# Mutating an antibody Fv against a DUF86 domain-containing protein

The target was a DUF86 domain-containing protein from Bacteroidota: MKPDITDFLEDILKYSEMARQVKETTSLDVLNSFSLESLALSKSLEVIGEAVKQIPETTRNNYPEIPWSQIARLRDKLIHHYWNTEMIRLIDIVENYLPDLERVVKQILEDLNAE

The starting Fv, numbered sequentially along each chain, was: VH: EVQLVESGGGLIQPGGSLRLSCAASGLPLNNRLMSWVRQAPGKGLEWVSVINNLGLTIYADSVKGRFTISRDNSKNTLYLQMNSLRAEDTAVYYCAREALDSYSWGQGTLVTVSS VL: DIQMTQSPSSLSASVGDRVTITCQASQDISRYVNWYQQKPGKAPKLLIYDADFLQTGVPSRFSGSGSGTDFTFTISSLQPEDIATYYCQQNYVFPYTFGQGTRLEIK

Predicted structure:
């Protein structure tokens, strides 16, 4: 029996695109402040982390290059009272982890469609 | 593999200035959170400062207003400009690279602040 | 700032002994503690990250556990090359902070 995780995989891609767009189109001063843009970035990474929890361990084991546990727990690192500290970390996540995660999620979606 | 090599340490008088450099090499390594951490002789470790790929910075209270962290991505190099040096700044200074699943260190450069 | 209280400050043990070092955070830091080994004259070396993840290339006799405020680092069977000072570090929130260290010696 294969659990239907397609919605969670598509959420990862959707919110990754949103996170990237916000980072690319928003000035550093606005991102480093309490703003709609910084909240959108934070929420996008939270949704990505929750969706990653839904990917089966057997599937995740095929892609050990992705730090699955650390991504799944992104919300724990988000500290609302320290928004500038939060943003320094969120920018690192968007730049350095989302591209590989997107690539892997696209591969997983292709594999599910080929069955 | 990541290699981090610090340089620029030496003997300086109180009130003087010194710039430390940390050259990074290896694949693919220059968009991460970068930190300076110091260790006074015979003492424990003290985090000094962090910078992300967009230039957001945070400093330890003990160095705020005197030290400036910066990076030059074209040279793959991290800097620490140290002004108004005090005897208590005497330490081995390490640069460090942070990922979600690792924390790589250079071998350190000694700064001695003494009359 | 989050204080990290590490104990004991020093420890003597025999080869083959199980060694335990503890670290307590002044507030809940989830599982965001790293453990480092530092030998004299050398840079710190990461052994354990995020409480219980073993860094690549680190022997399996090293392990970590804990969450919240109380964290434990264990060497299951002490070897002569394990003589070092060990540090915990929280990487939950800036400024990052370290425990005071535990000096480990072989009897």
């Amino acid at each position: 029996m294969k659990p239907d995780i397609t919605d969670f995989l598509e959420d990862i891609l959707k919110y990754s695109e949103m996170a990237r767009q916000v980072k690319e189109t928003t000035s550093l001063d606005v991102l480093n402040s309490f703003s709609l843009e910084s909240l959108a970035l934070s929420k996008s990474l939270e949704v990505i982390g929750e969706a990653v929890k839904q990917i089966p361990e057997t599937t995740r084991n095929n892609y050990p290059e992705i730090p699955w546990s650390q991504i799944a727990r992104l919300r724990d690192k988000l500290i609302h009272h320290y928004w500038n500290t939060e943003m320094i970390r969120l920018i690192d996540i968007v730049e350095n982890y989302l591209p590989d995660l997107e690539r892997v999620v696209k591969q997983i979606l292709e594999d599910l469609n080929a069955e | 593999e990541v290699q981090l090599v610090e340089s620029g340490g030496g003997l300086i008088q109180p009130g003087g200035s010194l710039r430390l450099s940390c050259a990074a090499s290896g694949l693919p390594l220059n968009n991460r959170l970068m930190s300076w951490v110091r260790q006074a002789p015979g003492k424990g470790l003290e985090w000094v400062s962090v910078i992300n790929n967009l230039g957001l910075t945070i400093y330890a209270d003990s160095v705020k207003g005197r030290f400036t962290i910066s990076r030059d991505n074209s040279k793959n190099t991290l800097y620490l400009q140290m002004n108004s040096l005090r005897a208590e700044d005497t330490a081995v200074y390490y640069c460090a690279r942070e990922a979600l699943d690792s924390y790589s260190w250079g071998q350190g450069t000694l700064v001695t602040v003494s009359s | 700032d989050i204080q990290m209280t590490q104990s004991p400050s020093s420890l003597s043990a025999s080869v083959g002994d199980r060694v335990t070092i503890t670290c307590q955070a002044s507030q809940d830091i989830s599982r965001y503690v790293n453990w480092y080994q530092q030998k004299p004259g050398k840079a710190p070396k990461l052994l354990i990250y995020d409480a219980d993840f073993l860094q690549t290339g680190v022997p399996s006799r090293f392990s970590g556990s804990g969450s919240g405020t109380d964290f434990t680092f264990t060497i299951s069977s002490l070897q002569p090359e394990d003589i070092a000072t060990y540090y915990c570090q929280q990487n939950y929130v800036f400024p990052y902070t370290f425990g005071q260290g535990t000096r480990l010696e072989i009897k």

All structures and all gains, losses and ties described here were computed, not measured.

## Round 1: histidine in place of heavy Leu100, lysine in place of light Arg31

This pair was predicted to fall far short of the parent sequence, here the starting Fv. Heavy Leu100, in CDR-H3, had packed against target Gln70 and Tyr97, while light Arg31, in CDR-L1, lay near the like-charged target Arg73. The variant could not be placed reliably on the target. Polar histidine may have suited leucine's niche poorly, but neither mutation was tested alone.

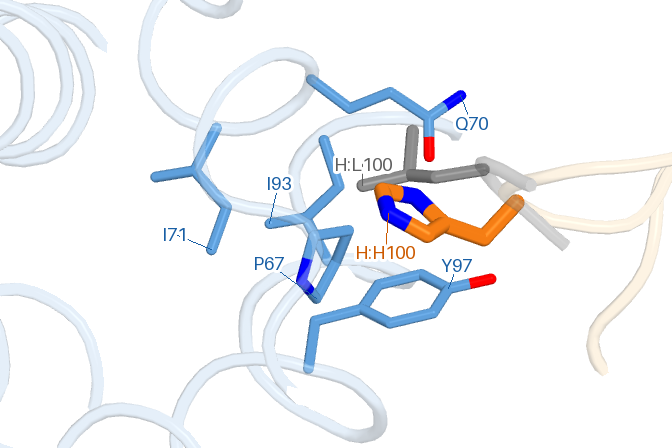
Histidine in place of heavy Leu100 near target Gln70 and Tyr97, with the old side chain gray, the new one orange and target residues blue. The close-ups each come from a single predicted structure, whose polar contacts are dashed; a bond that most other predictions lack is treated as absent in the text.

## Round 2: methionine in place of heavy Leu56, serine in place of light Asn91

With these mutations, predicted binding rose. In CDR-H2, flexible Met56 kept leucine's contacts with target Leu28 and Ile88 and exchanged Asn32 for Met87 and Ile91, a more hydrophobic set of neighbors. In CDR-L3, the backbone hydrogen bond from position 91 moved from target Arg89 to Lys77. Either change could have helped, and both entered the parent sequence.

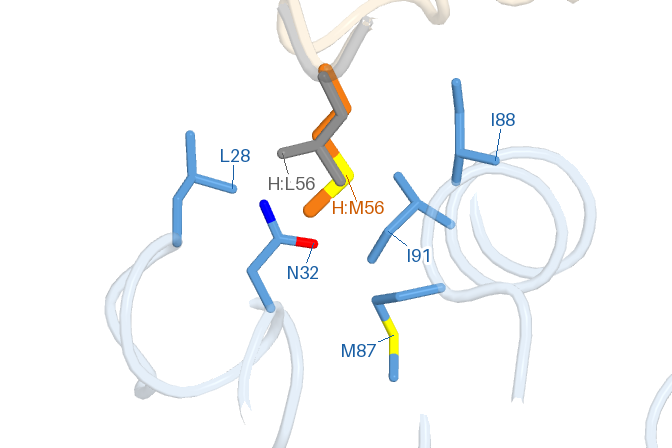
Methionine in place of heavy Leu56, with target Leu28, Met87, Ile88 and Ile91.

## Round 3: histidine in place of light Arg31

Predicted binding strength for this variant was level with the parent sequence. Histidine still packed on target Arg73 without the like charge, and light Asp52 gained a salt bridge to that arginine. Light Tyr32 lost its packing on target Asp76, perhaps offsetting the benefit. The mutation was not kept.

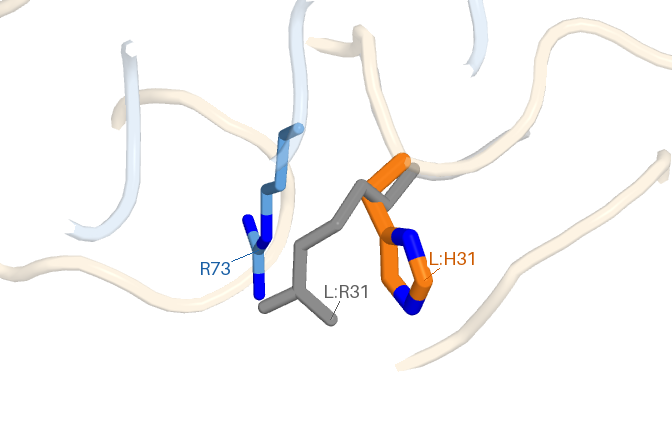
Histidine in place of light Arg31, with target Arg73.

## Round 4: asparagine in place of light Tyr32

The Asn32 variant was expected to bind more tightly than the parent sequence. The CDR-L1 tyrosine had packed on target Asp76 and Lys77 and hydrogen-bonded to the Arg73 backbone. Asparagine instead bonded to Lys77 and the Asp76 backbone, suggesting that a small amide suited this charged patch better. Heavy Leu100 also reached target Leu74. The mutation was carried forward.

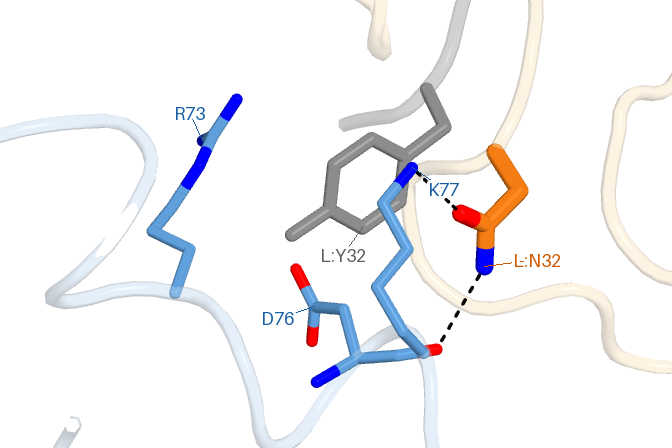
Asparagine in place of light Tyr32, with target Arg73, Asp76 and Lys77.

## Round 5: leucine in place of heavy Asn52

This mutation was predicted to underperform the parent sequence by a wide margin. Asn52, in CDR-H2, had packed on target Ile88 and hydrogen-bonded to its backbone. Leucine added packing on target Ile91 but could not make that bond, and heavy Leu33 lost its backbone bond to target Asp92. The polar anchor apparently mattered more than extra hydrophobic contact, so it stayed.

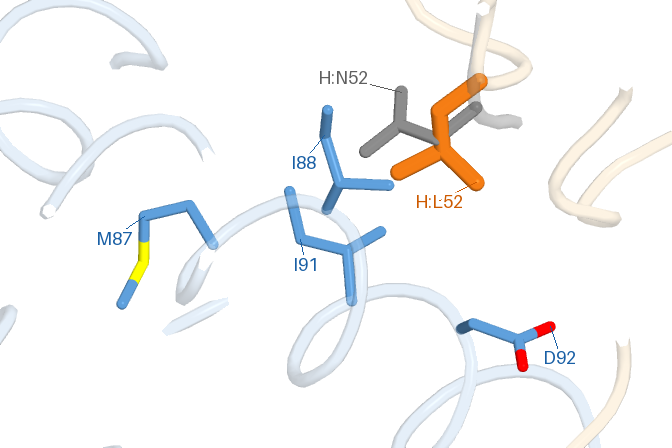
Leucine in place of heavy Asn52, with target Ile88, Ile91 and Asp92.

## Round 6: glutamate in place of light Asp52, alanine in place of light Phe94

With this pair, computed binding fell. Glu52 preserved the CDR-L2 salt bridge to target Arg73. In CDR-L3, Phe94 had covered target Thr85 and Ile88 and made a backbone bond to Thr85, whereas alanine only grazed Thr85. The missing ring seemed the likelier cause, and neither mutation was kept.

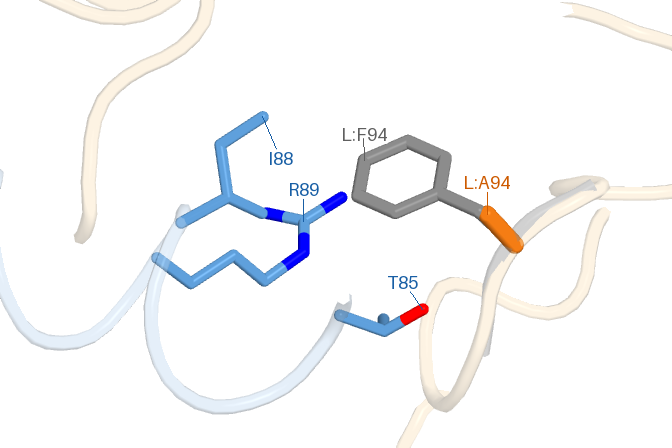
Alanine in place of light Phe94, with target Thr85, Ile88 and Arg89.

## Round 7: tyrosine in place of heavy Asn52, aspartate in place of light Asn32

Predicted binding strength was far below that of the parent sequence, and no dependable model of the complex emerged. Both asparagines had hydrogen-bonded to the target backbone, heavy Asn52 at Ile88 and light Asn32 at Asp76. Tyrosine may have been too bulky, and aspartate brought negative charge toward Asp76. Both were discarded.

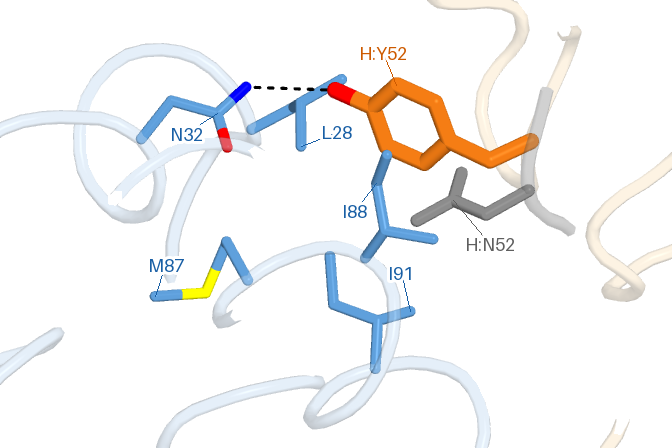
Tyrosine in place of heavy Asn52, with target Met87, Ile88 and Ile91.

## Round 8: valine in place of heavy Asn52, glutamate in place of light Phe53

This variant was expected to bind much more weakly than the parent sequence. Valine lost the bond to target Ile88 and scarcely reached it. In CDR-L2, Glu53 formed a salt bridge with target Arg73 but gave up phenylalanine's packing on Ser69 and Gln70. The rejected pair again pointed to Asn52, though the ring's loss could also have contributed.

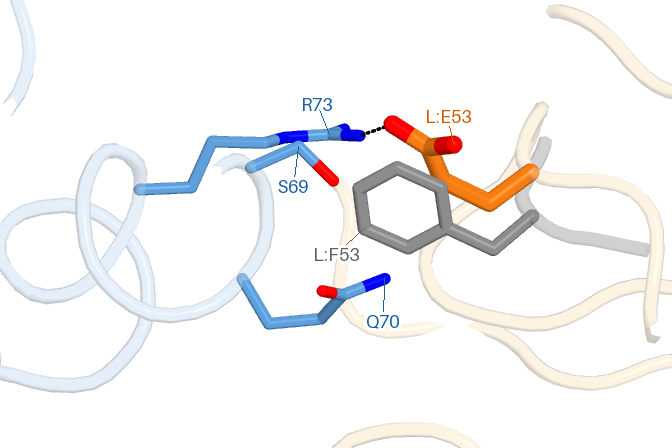
Glutamate in place of light Phe53, with target Ser69, Gln70 and Arg73.

## Round 9: asparagine in place of heavy Ile58, histidine in place of light Arg31

This combination was predicted to outperform the parent sequence. In CDR-H2, Asn58 traded packing on target Asn84 and Ile88 for a hydrogen bond to Asn84. Light His31 gave up arginine's salt bridge to target Asp76, but shed the repulsion with Arg73 and hydrogen-bonded to both. Histidine had been neutral in an earlier background, so the gain could have come from Asn58, the changed surroundings or both. The pair was carried forward.

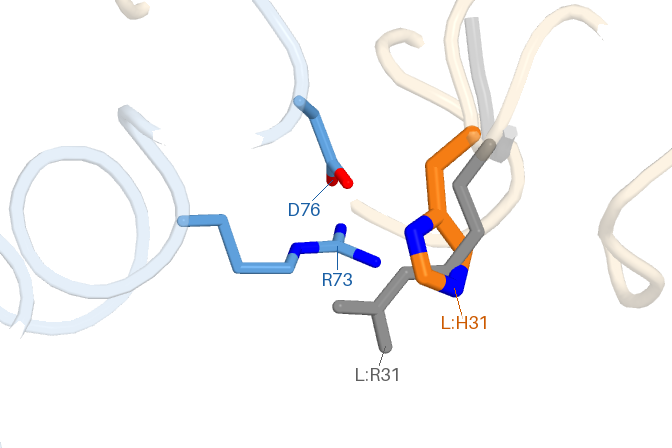
Histidine in place of light Arg31, with target Arg73 and Asp76.

## Round 10: serine in place of heavy Asn58, glutamate in place of light Tyr96

With these mutations, modelled binding dropped. Serine, probably too short, lost the bond to target Asn84, and neighboring heavy Thr57 lost its backbone bond there too. In CDR-L3, Glu96 replaced tyrosine's hydrogen bond to target Arg89 with a salt bridge, which did not rescue the pair. The parent sequence stood.

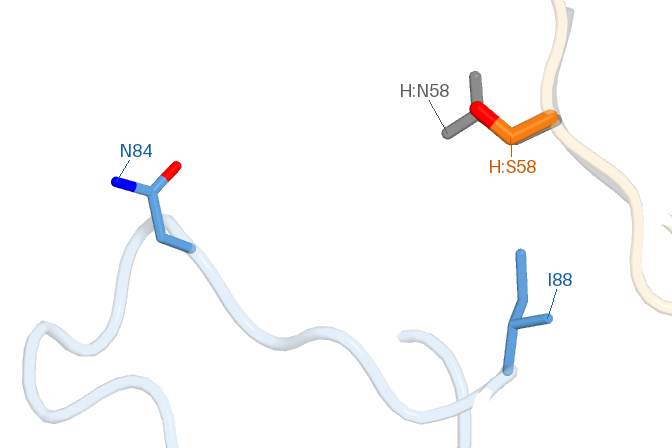
Serine in place of heavy Asn58, with target Asn84 and Ile88.

## Round 11: glycine in place of heavy Asn53 and of heavy Ala99

Predicted binding strength was higher than for the parent sequence. In CDR-H2, Gly53 surrendered most of asparagine's contact with target Glu95, while position 99 in CDR-H3 only brushed target Asp92 and Tyr97 before and after. The contacts did not explain the gain, though glycine may have eased the loop conformations. Both mutations were kept.

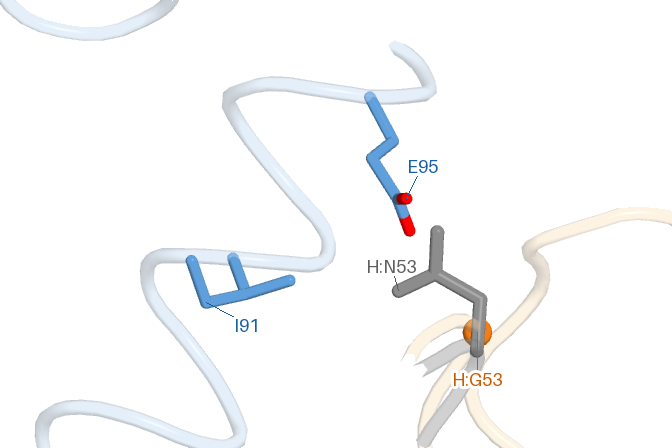
Glycine in place of heavy Asn53, with target Ile91 and Glu95.

## Round 12: methionine in place of heavy Leu33, lysine in place of light Phe53

This variant was expected to bind less tightly than the parent sequence. In CDR-H1, Met33 retained the contacts with target Asp92 and added packing on Ile88 and Arg89. Light Lys53, however, left target Ser69 and Gln70 and put positive charge beside Arg73, which lost its bond to light His31. Lysine was the more plausible cause, and both were dropped.

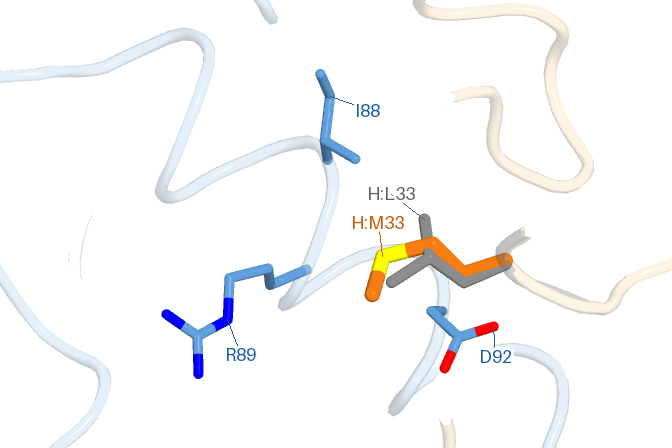
Methionine in place of heavy Leu33, with target Ile88, Arg89 and Asp92.

## Round 13: isoleucine in place of heavy Leu54

This mutation was predicted to match the parent sequence. Both side chains packed from CDR-H2 onto target Leu28 and Ile91, suggesting that this hydrophobic patch tolerated either branching pattern. Leucine stayed.

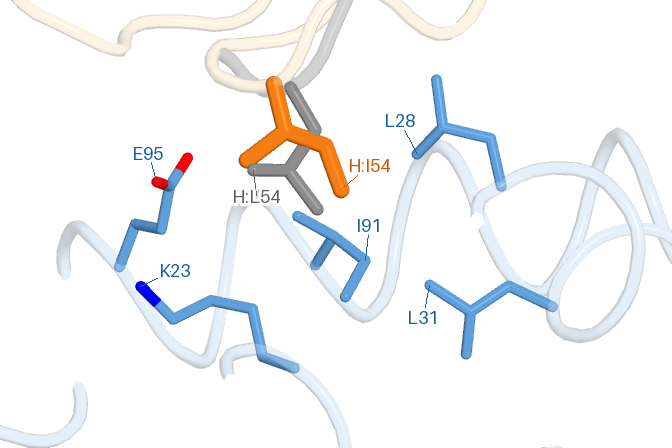
Isoleucine in place of heavy Leu54, with target Leu28 and Ile91.

## Round 14: lysine in place of heavy Arg32, phenylalanine in place of light Tyr92

With this pair, predicted binding fell sharply. In CDR-H1, Lys32 packed on target Asn96 as arginine had. In CDR-L3, Tyr92 had packed on target Ile79 and made a backbone bond to Arg89, but Phe92 lay at His80 and His81 instead. Heavy Thr57 and Asn58 also lost their bonds to target Asn84. The binding pose appeared to have shifted, and neither mutation was kept.

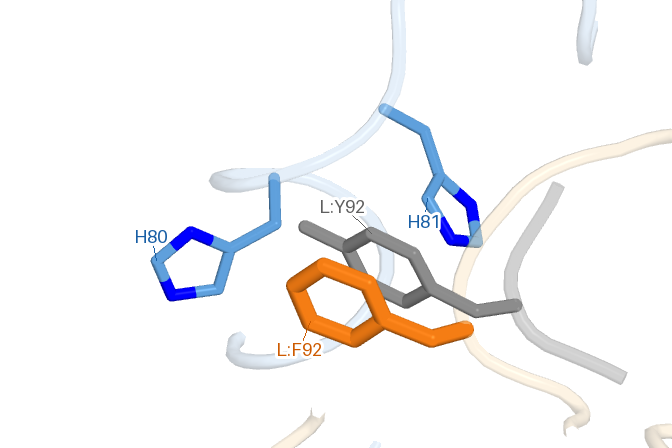
Phenylalanine in place of light Tyr92, with target His80 and His81 and the old binder laid onto the new pose.

## Round 15: lysine in place of heavy Arg32, tyrosine in place of light Phe94

Computed binding strength was about level with the parent sequence, which was retained. Heavy Lys32 added a hydrogen bond to target Asn96. Light Tyr94 lost packing on target Arg89 but kept the contacts with Thr85 and Ile88. Lysine's apparent harmlessness here implicated Phe92 in the previous round, although the contacts did not show why a hydroxyl there should matter.

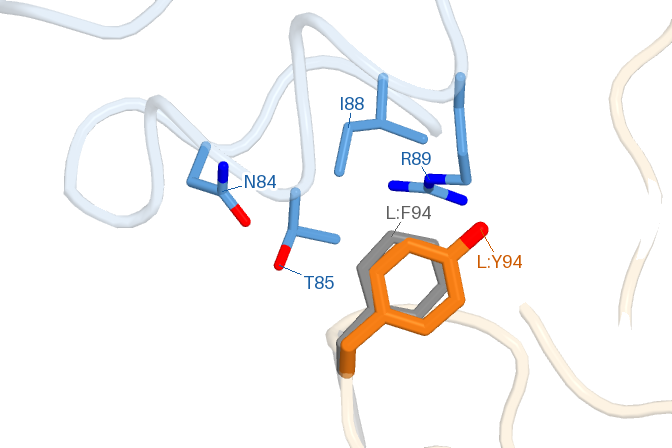
Tyrosine in place of light Phe94, with target Thr85, Ile88 and Arg89.

## Round 16: tyrosine in place of heavy Asp101, aspartate in place of light Phe53

This variant was expected to bind far more weakly than the parent sequence. In CDR-H3, Tyr101 still packed on target Pro67 and Gln70 but replaced aspartate's hydrogen bond to Tyr97 with packing. Light Asp53 exchanged all the ring's packing for a salt bridge to target Arg73, and light His31 lost its bonds to Arg73 and Asp76. Either mutation could have been responsible, and both were rejected.

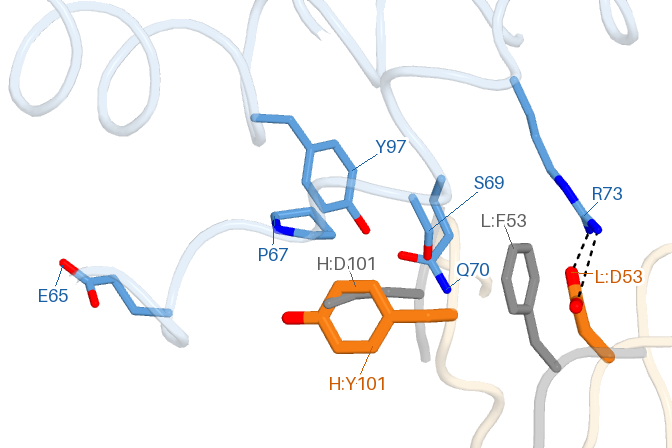
Tyrosine in place of heavy Asp101 and aspartate in place of light Phe53, with target Pro67, Ser69, Gln70, Arg73 and Tyr97.

## The final design

The best design came from round 11. It carried heavy Gly53, Met56, Asn58 and Gly99 with light His31, Asn32 and Ser91, and was predicted to bind far better than the start, with a confidently modelled interface.

Its sequence was: VH: EVQLVESGGGLIQPGGSLRLSCAASGLPLNNRLMSWVRQAPGKGLEWVSVINGLGMTNYADSVKGRFTISRDNSKNTLYLQMNSLRAEDTAVYYCAREGLDSYSWGQGTLVTVSS VL: DIQMTQSPSSLSASVGDRVTITCQASQDISHNVNWYQQKPGKAPKLLIYDADFLQTGVPSRFSGSGSGTDFTFTISSLQPEDIATYYCQQSYVFPYTFGQGTRLEIK

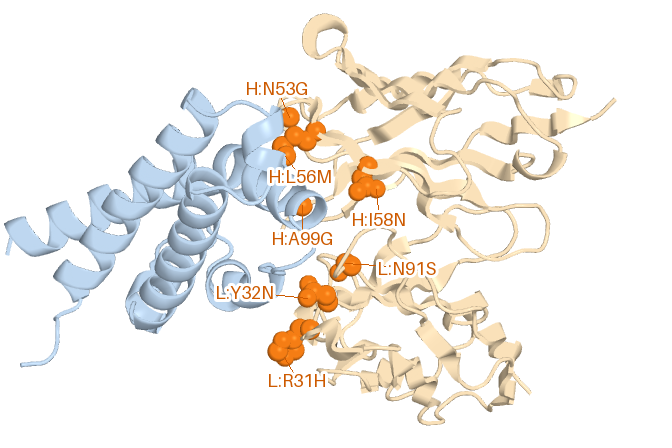
The final complex, with the target pale blue, the binder pale orange and side chains that differ from the start as orange spheres.

## What this target wants from a binder

The predictions favored hydrophobic side chains at heavy 54 and 56 against the target patch of Leu28, Met87, Ile88 and Ile91, and leucine at heavy 100 against target Gln70, Ile71, Leu74 and Tyr97. They also favored aromatic rings at light 53 over target Ser69, Gln70 and Arg73, at light 92 on Ile79, and at light 94 over Thr85 and Ile88.

Between these patches, they favored compact hydrogen-bonding residues: heavy Asn52 at the target Ile88 backbone, heavy Asn58 at Asn84, heavy Asp101 at Tyr97, and light His31 and Asn32 along Arg73, Asp76 and Lys77. The two asparagines at heavy 52 and light 32 had the most direct support, since most other positions changed only in pairs.

The predictions argued against replacing heavy Asn52 with a hydrophobic or bulky residue, shrinking light Phe94, or removing the hydroxyl of light Tyr92. Every variant that traded an aromatic ring for a charge at light 53 or 96 also fared worse, even when it gained a salt bridge.